Researcher: How does a small helical protein grip a face of strands where greasy side chains lie among charged and polar ones? That is the problem posed by the fluoroacetyl-CoA-specific thioesterase-like domain-containing protein from Saccharopolyspora.

The target sequence is: MKPGLNAGTTHTVHRRIEQELTVPHILPGTLLERGETVLASGYLVALLESACWQVVHPHLEPHESAVGVDFVLTHCAPAWPRDLVEITVTCTRVSSETRDIEWHTSATNLRTRRVVGRMRHRLRIVESNRFQERTMRPRPSVRNSDPRQPES

The starting binder, 88 residues long, is: SSPAENRAALERAVAEMEKILASFGISEELRNAMKAEARQRFDQDKSPEPDIIIILLSAVTKVDKEKDPGNPAQAAAVRQRIVDVLDQ

Folding the sequences together gives this model.
Amino acid sequence: MKPGLNAGTTHTVHRRIEQELTVPHILPGTLLERGETVLASGYLVALLESACWQVVHPHLEPHESAVGVDFVLTHCAPAWPRDLVEITVTCTRVSSETRDIEWHTSATNLRTRRVVGRMRHRLRIVESNRFQERTMRPRPSVRNSDPRQPES
Amino acid sequence: SSPAENRAALERAVAEMEKILASFGISEELRNAMKAEARQRFDQDKSPEPDIIIILLSAVTKVDKEKDPGNPAQAAAVRQRIVDVLDQ
């Protein structure tokens, strides 16, 4: 990975919540189609990870990719269609041993002035053409506890 | 909306942003950089219906980070004011 990504590195982006990011649209053909017309938790995770990816991407070598390993989300408040959400991500740790990059992330609704959610997130740098079946599993020294862990 | 209508909407929003920025005492140099960044981002946006408010917020955020990172409270207040005034 190219140098320059360190603990304390921060990034802010803005997203308009569109109808397609709401609960009824996250998994078509399921009972979620009957859900409230608010930003789905799964899409909130994706938006927060995407912001982390924007920071990581310029630091990737051509044979490298980044994959999600785990996260813990607290979904604090709703965001409705057309709400404007401000996302801030901060790198909290870069490990050369595990190739993990850890993050604290948050999303704020600029219409309501409420925190929509906060997420602790862990990305791992992998070889893009050599991705092996074992790379998404936590090592024995970490907990295998998140049933909703994002896949890459 | 047409490209000409989108450009006109951008220029009206840039003019309102300028008034907001001036009301916070933001220097002419920084205000000009923010307007230029907004126009550049608009020119690069290929959407038939660009989100003008996000273009403005992205421009202010970038310029603040690059040229004025030491006043985060003011920067946040500016972004909130842009939304309060223009995102109707």
């Amino acid at each position: 990975m190219k140098p320059g990504l360190n603990a304390g590195t921060t990034h802010t982006v803005h997203r308009r919540i569109e109808q397609e990011l709401t609960v009824p649209h996250i998994l078509p053909g399921t009972l979620l189609e009957r859900g409230e017309t608010v930003l789905a938790s799964g899409y909130l995770v994706a938006l927060l990870e995407s912001a982390c990816w924007q920071v990581v991407h310029p630091h990737l070598e051509p044979h490298e990719s980044a994959v999600g390993v785990d996260f813990v989300l607290t979904h604090c408040a709703p965001a409705w269609p057309r709400d404007l959400v401000e996302i801030t991500v901060t790198c909290t740790r870069v490990s050369s041993e595990t190739r993990d990059i850890e993050w604290h992330t948050s999303a704020t609704n600029l219409r309501t002035r409420r925190v929509v959610g906060r997420m602790r997130h862990r990305l791992r740098i992998v070889e893009s053409n050599r991705f092996q079946e074992r790379t998404m599993r936590p090592r024995p020294s970490v907990r295998n506890s998140d049933p909703r862990q994002p896949e890459s | 909306s047409s490209p000409a209508e989108n450009r006109a909407a951008l220029e009206r929003a840039v003019a309102e942003m300028e008034k907001i920025l001036a009301s916070f005492g933001i220097s002419e140099e920084l205000r000009n950089a923010m307007k230029a960044e907004a126009r550049q981002r608009f020119d690069q946006d290929k959407s038939p219906e660009p989100d003008i408010i996000i273009i403005l917020l992205s421009a202010v955020t970038k310029v603040d980070k690059e040229k004025d990172p030491g006043n985060p409270a003011q920067a946040a207040a500016v972004r909130q004011r842009i939304v309060d005034v223009l995102d109707q």

Modeller: Covering greasy surface is favorable, but polar groups that lose their water need new partners. All structures and outcomes here are computed, with nothing measured experimentally.

Researcher: The first mutant has S58P and R79I. Binder S58, in helix 3, has no lasting contact, while R79, in helix 4, forms a salt bridge with target E86. With only these differences, would binding stay the same?

Modeller: No, it is predicted to decrease. I79 rests against target H14 and binder V83 gains target L84, but binder L57 loses L84. The new packing may not repay the lost salt bridge, and proline could also strain the helix.

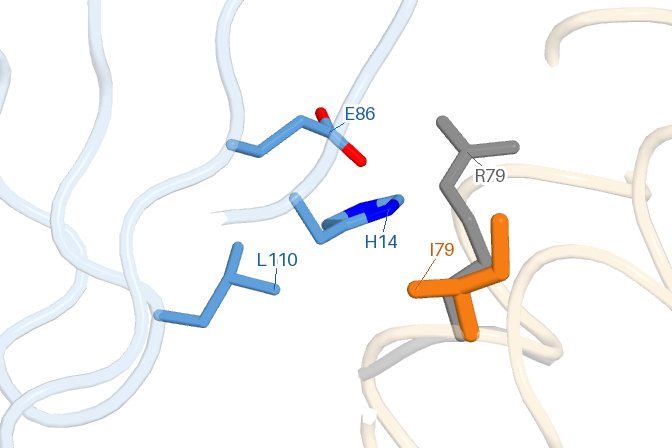
R79I beside target H14, E86 and L110, with the old side chain gray, the new one orange and target residues blue. The close-ups each come from a single predicted structure, whose polar contacts are dashed; a bond that most other predictions lack is treated as absent in the text.

Researcher: Binder L86, in helix 4, has no steady hold on the target. Does L86I make a better binder?

Modeller: No, a worse one, by prediction. Isoleucine makes no steady contact either, so the contacts don't explain it.

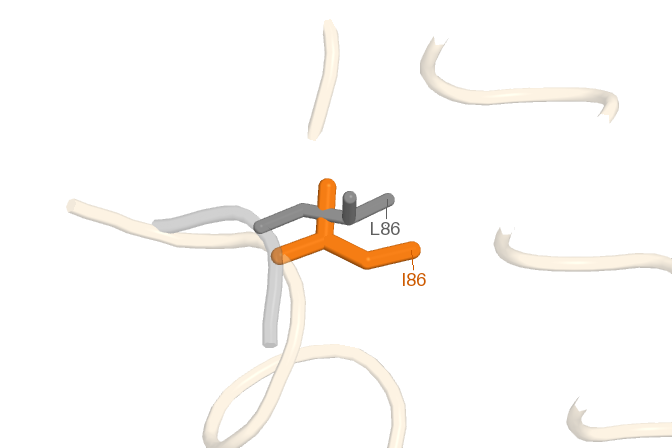
L86I, with no target residue near enough to draw.

Researcher: Binder D51, in a loop, pairs with target R16. In helix 3, I53 grazes target R16 and L84, and L57 lies against H14 and L84. Do D51L, I53V and L57N reduce affinity?

Modeller: Yes, predicted affinity drops sharply, and no reliable placement emerges. Losing both a charge pair and a greasy contact is a plausible cause.

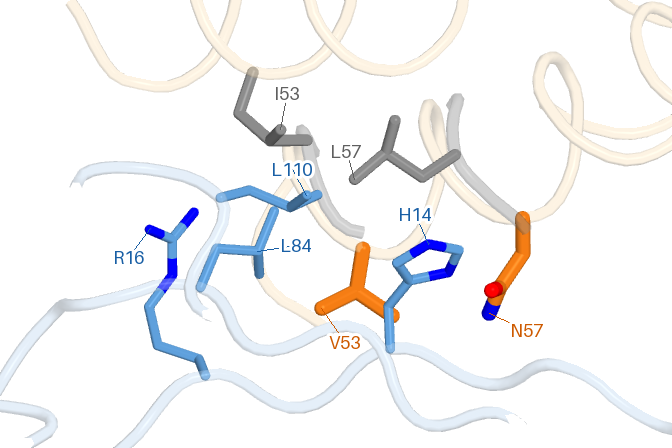
L57N and I53V overlaid on the earlier pose, near target H14, R16, L84 and L110.

Researcher: Binder I54, in helix 3, nestles against target H14, R15, R16 and L84, and D84, in helix 4, pairs with target R113. Would I54A with D84E be a gain or a loss?

Modeller: A large predicted loss, leaving the binder's position uncertain. Alanine probably leaves a hollow, and the longer glutamate may misplace its charge.

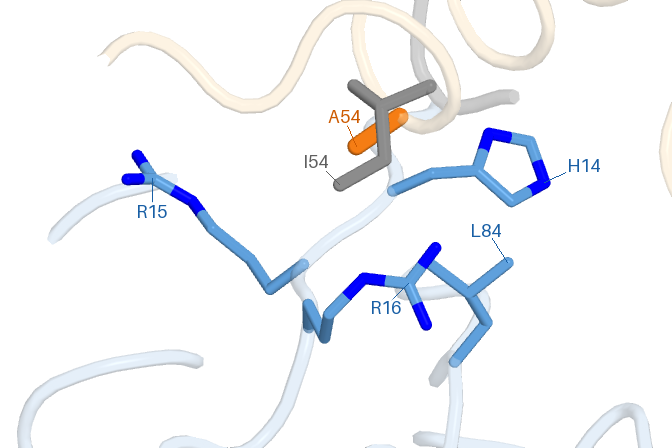
I54A amid target H14, R15, R16 and L84.

Researcher: Binder A22, in helix 1, and K67, in helix 3, both lack steady target contacts. Is the A22V, K67R mutant a stronger or weaker binder than the start?

Modeller: A stronger one in the predictions, and it becomes the best design so far. Neither new residue engages the target, so any benefit may come through the binder's own fold.

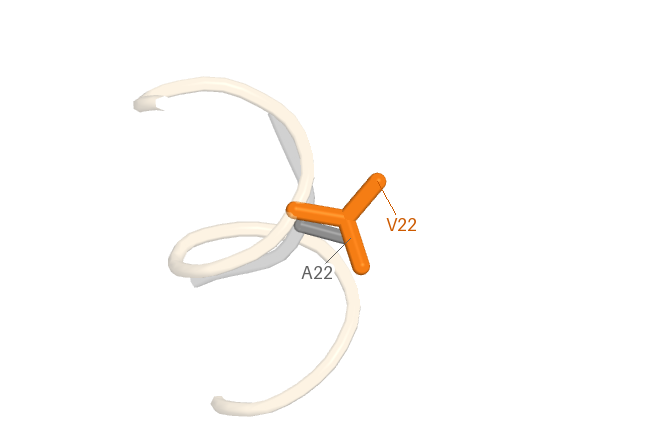
A22V, with no target residue within drawing range.

Researcher: Binder K65, in helix 3, hydrogen-bonds to the backbone of target T10, while V22 and S58 make no regular contact. Would V22E, S58A and K65N leave binding unchanged?

Modeller: No, computed binding decreases greatly. None of the new residues holds the target. Asparagine is probably too short to replace lysine, though a charge at 22 might also unsettle the fold.

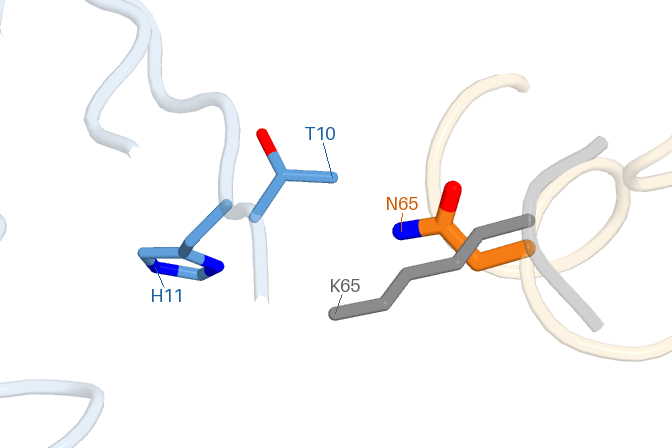
K65N near target T10 and H11.

Researcher: Binder I54 and L57 share the patch around target H14 and L84. Do I54N and L57W improve the binder?

Modeller: No, it is predicted to be far worse, with no dependable pose. Asparagine brings a polar group to a packing position, and tryptophan may be too bulky.

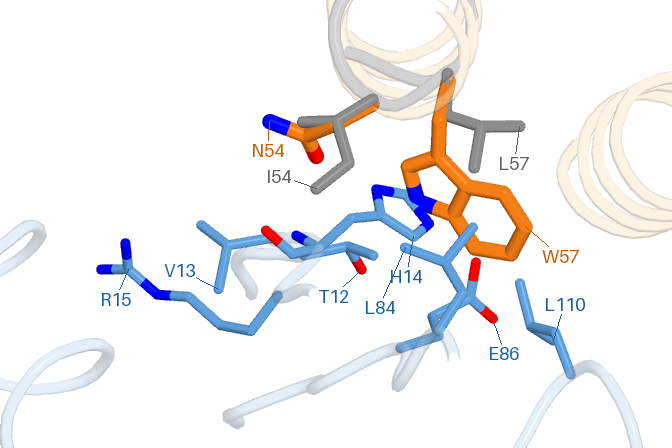
L57W and I54N overlaid on the earlier pose, with target residues including H14, R15 and L84.

Researcher: Binder I53 only brushes target R16 and L84. Does I53T reduce affinity?

Modeller: No, it raises predicted affinity greatly, and joins A22V and K67R in the best design so far. Threonine brushes the same residues just as lightly, so the contacts offer no explanation. Perhaps a smaller, more polar side chain suits this rim beside an arginine.

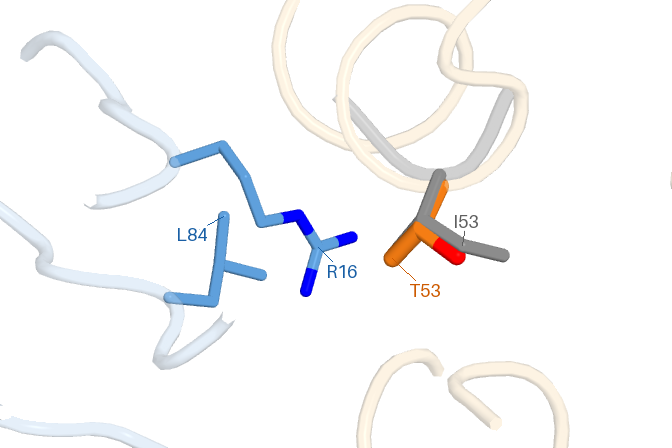
I53T beside target R16 and L84.

Researcher: In this design, binder K65 hydrogen-bonds to target H11, and D87, in a loop, pairs with target R16. Are K65M and D87L a gain or a loss?

Modeller: A heavy loss, as modelled. M65 merely skims target T10 and H11, and L87 skims R111. Both polar links vanish, apparently with too little packing to compensate.

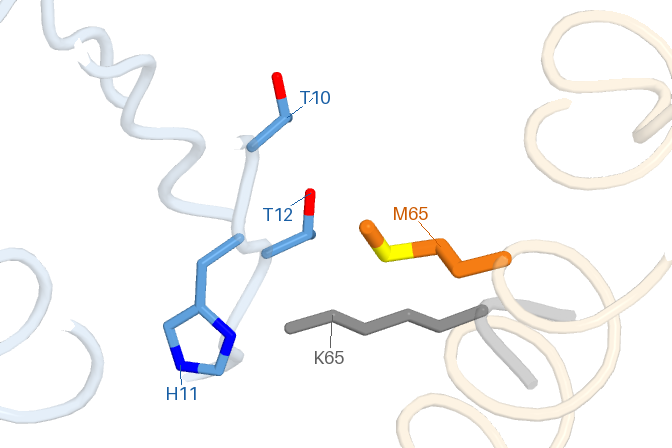
K65M near target T10, H11 and T12.

Researcher: Binder D51 and R79 form salt bridges with target R16 and E86, respectively. Is the D51E, R79N mutant stronger or weaker than the best design so far?

Modeller: Much weaker by prediction, and it docks differently. E51 lies against target R118, while N79 touches target A7 and hydrogen-bonds to its backbone. The original charge pairs may help set the binder's position.

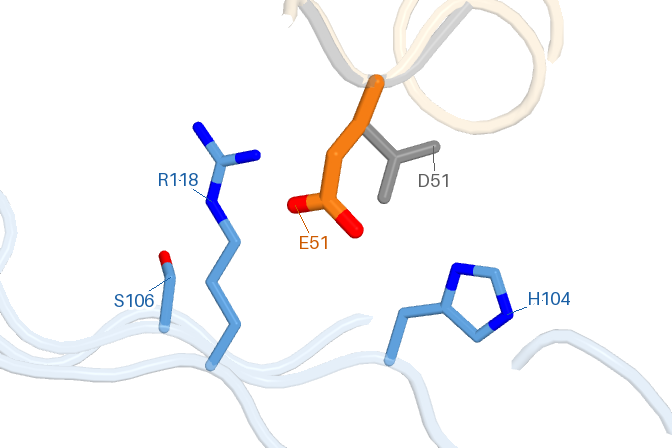
D51E near target H104, S106 and R118, with the old binder overlaid on the new pose.

Researcher: Next to R79 and its bridge to target E86, binder Q80 hydrogen-bonds to the backbone of target L110 and leans on R113. With R79Y and Q80N, would binding hold steady?

Modeller: No, it is expected to fall steeply, and the complex cannot be placed with confidence. Tyrosine lacks the positive charge, and asparagine may not reach the backbone.

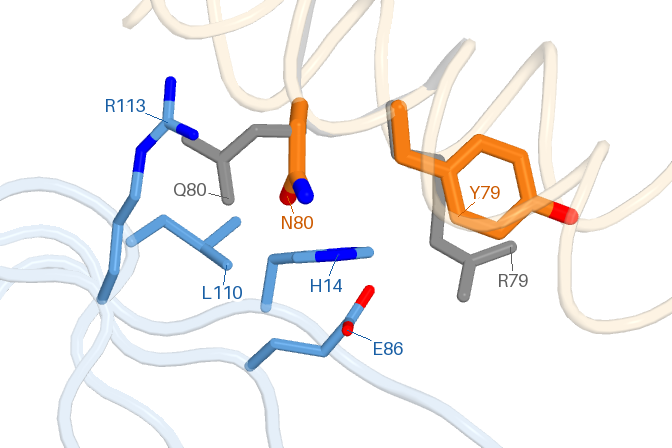
Q80N and R79Y overlaid on the earlier pose, near target H14, E86, L110 and R113.

Researcher: Binder R79 pairs with target E86, and binder D84 with target R113. Do R79E and D84E give a better binder?

Modeller: No, a worse one in the model. E79 sits close to target E86, where like charges should repel. E84 has no steady partner despite keeping its charge, and binder Q80 loses its bond to target L110.

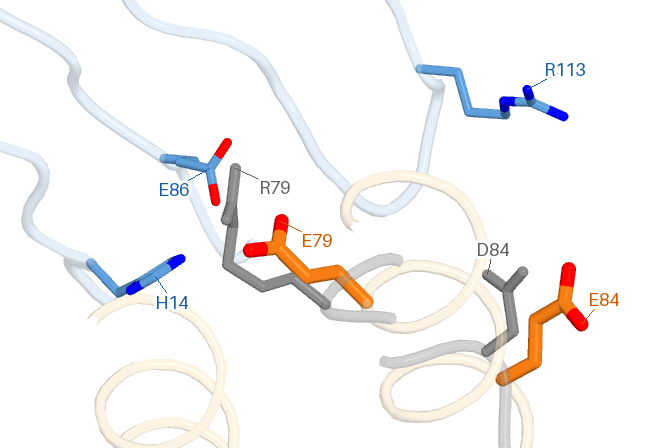
R79E and D84E with target H14, E86 and R113.

Researcher: Binder L57 covers target H14 and L84, T61 in helix 3 rests on T12, and V83 in helix 4 meets L110. Do L57Q, T61H and V83M lower affinity?

Modeller: Yes, the predicted drop is large, with no convincing pose. Glutamine makes a greasy contact polar, and the other swaps may crowd close-fitting spots.

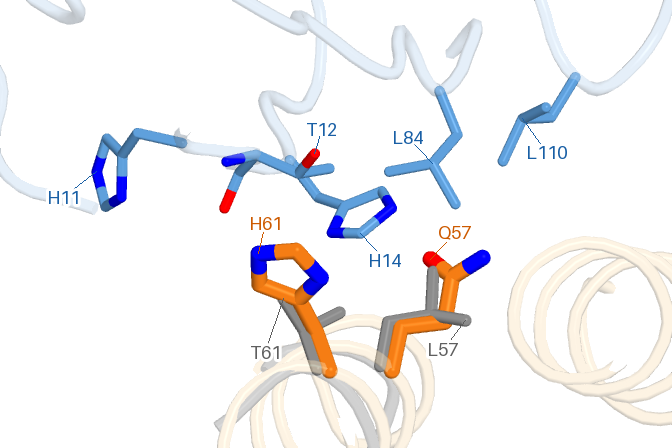
T61H and L57Q overlaid on the earlier pose, near target H11, T12, H14, L84 and L110.

Researcher: Binder D51 pairs with target R16, beside the patch that I54 and L57 cover. Would D51G, I54Q and L57F be a gain or a loss?

Modeller: A major computed loss, without a trustworthy placement. Glycine removes the charge, glutamine adds polarity, and phenylalanine, though greasy, may fit poorly. Their separate effects are unknown.

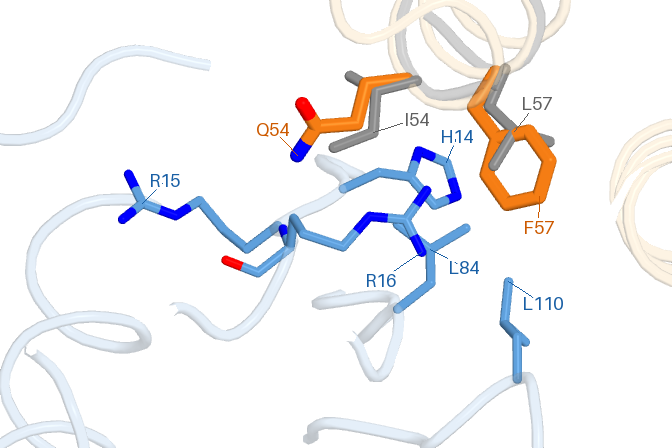
I54Q and L57F overlaid on the earlier pose, near target H14, R15, R16, L84 and L110.

Researcher: Binder D64, in helix 3, and Q74 and L86, in helix 4, have no lasting target contacts. Is the D64S, Q74L, L86I mutant stronger or weaker?

Modeller: Stronger, the predictions say, and all three swaps enter the best design so far. The contacts give no reason, since none of them engages the target. L86I fared worse alone in the starting binder, so either its companions outweigh it or its effect depends on context.

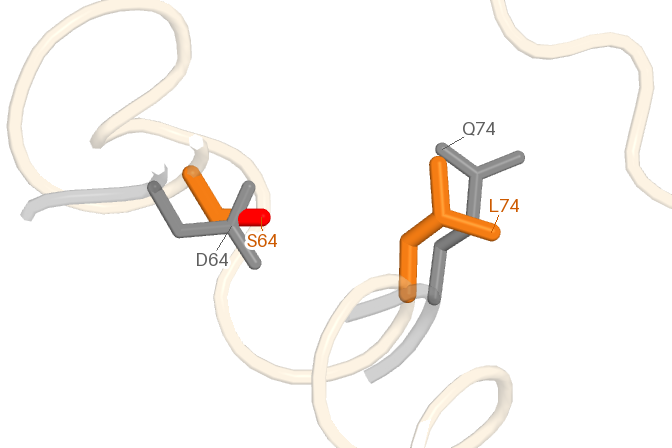
D64S and Q74L, with no target residue close enough to show.

Researcher: Binder D51 pairs with target R16, L57 lies on H14 and L84, and Q80 meets L110 and R113. Would binding be the same with D51L, L57D and Q80R?

Modeller: No, predicted binding decreases sharply, and the pose is unresolved. Besides the lost salt bridge, aspartate would put a charge on a greasy patch, and arginine could repel target R113.

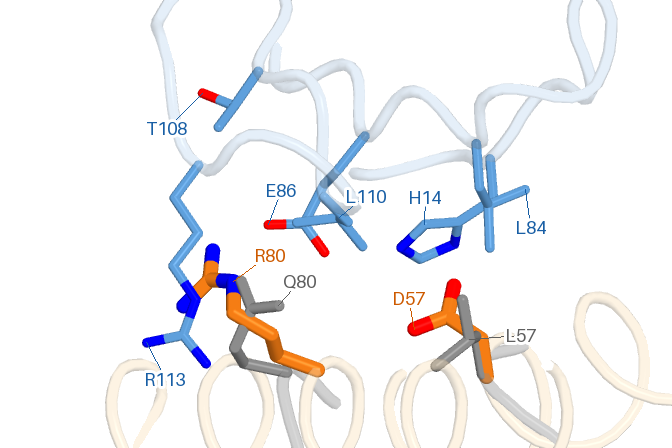
Q80R and L57D overlaid on the earlier pose, with target residues including H14, L84, L110 and R113.

Researcher: Binder R79, D84 and D87 form salt bridges with target E86, R113 and R16, respectively. Do R79A, D84E and D87E make a better binder?

Modeller: No, a far worse one by prediction, with no credible docking. Alanine cannot pair with target E86, and the longer acids may miss their arginines.

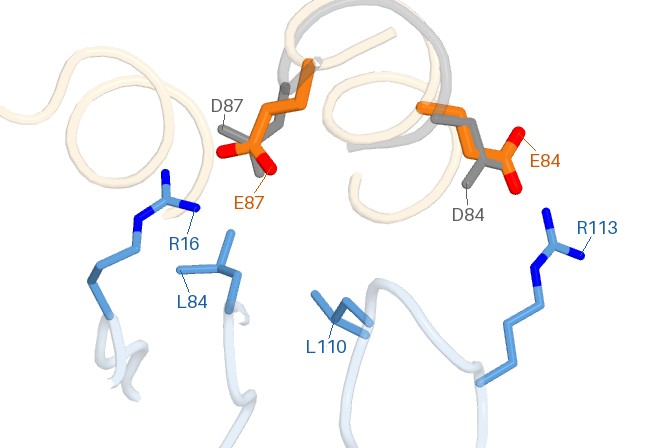
D87E and D84E overlaid on the earlier pose, near target R16, L84, L110 and R113.

Researcher: Which design comes out best overall?

Modeller: The one carrying A22V, I53T, D64S, K67R, Q74L and L86I. It is predicted to bind far better than the start, with a confidently modelled interface.

Its sequence is: SSPAENRAALERAVAEMEKILVSFGISEELRNAMKAEARQRFDQDKSPEPDITIILLSAVTKVSKERDPGNPALAAAVRQRIVDVIDQ

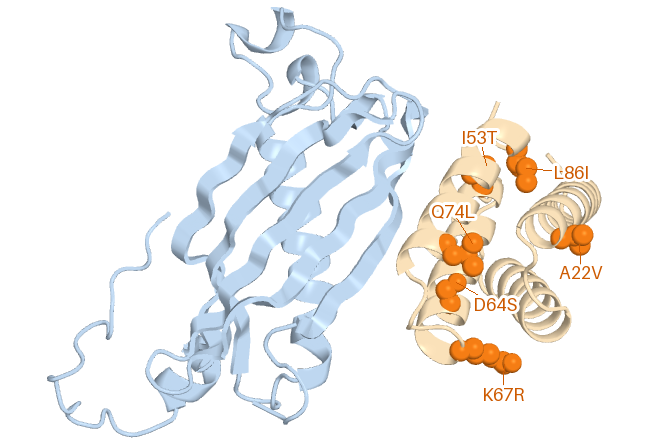
The final complex, with the target pale blue, the binder pale orange and side chains that differ from the start as orange spheres.

Researcher: What does this target want from a binder?

Modeller: The predictions favor medium-sized greasy side chains in the middle: binder I54 and L57 over target H14 and L84, and V83 on L110, with compact T61 on T12 nearby. Around them they favor matched charges: binder D51 and D87 with target R16, D84 with R113, and R79 with E86. Long hydrogen-bond donors complete the interface, binder K65 reaching the backbone of target T10 and Q80 that of L110.

They disfavor polar or bulky replacements in the middle, removing or reversing the charges, and lengthening the aspartates. Those swaps came in groups, so individual blame is uncertain. The predicted gains lie at the rim, with threonine at binder position 53, and at positions without steady target contact.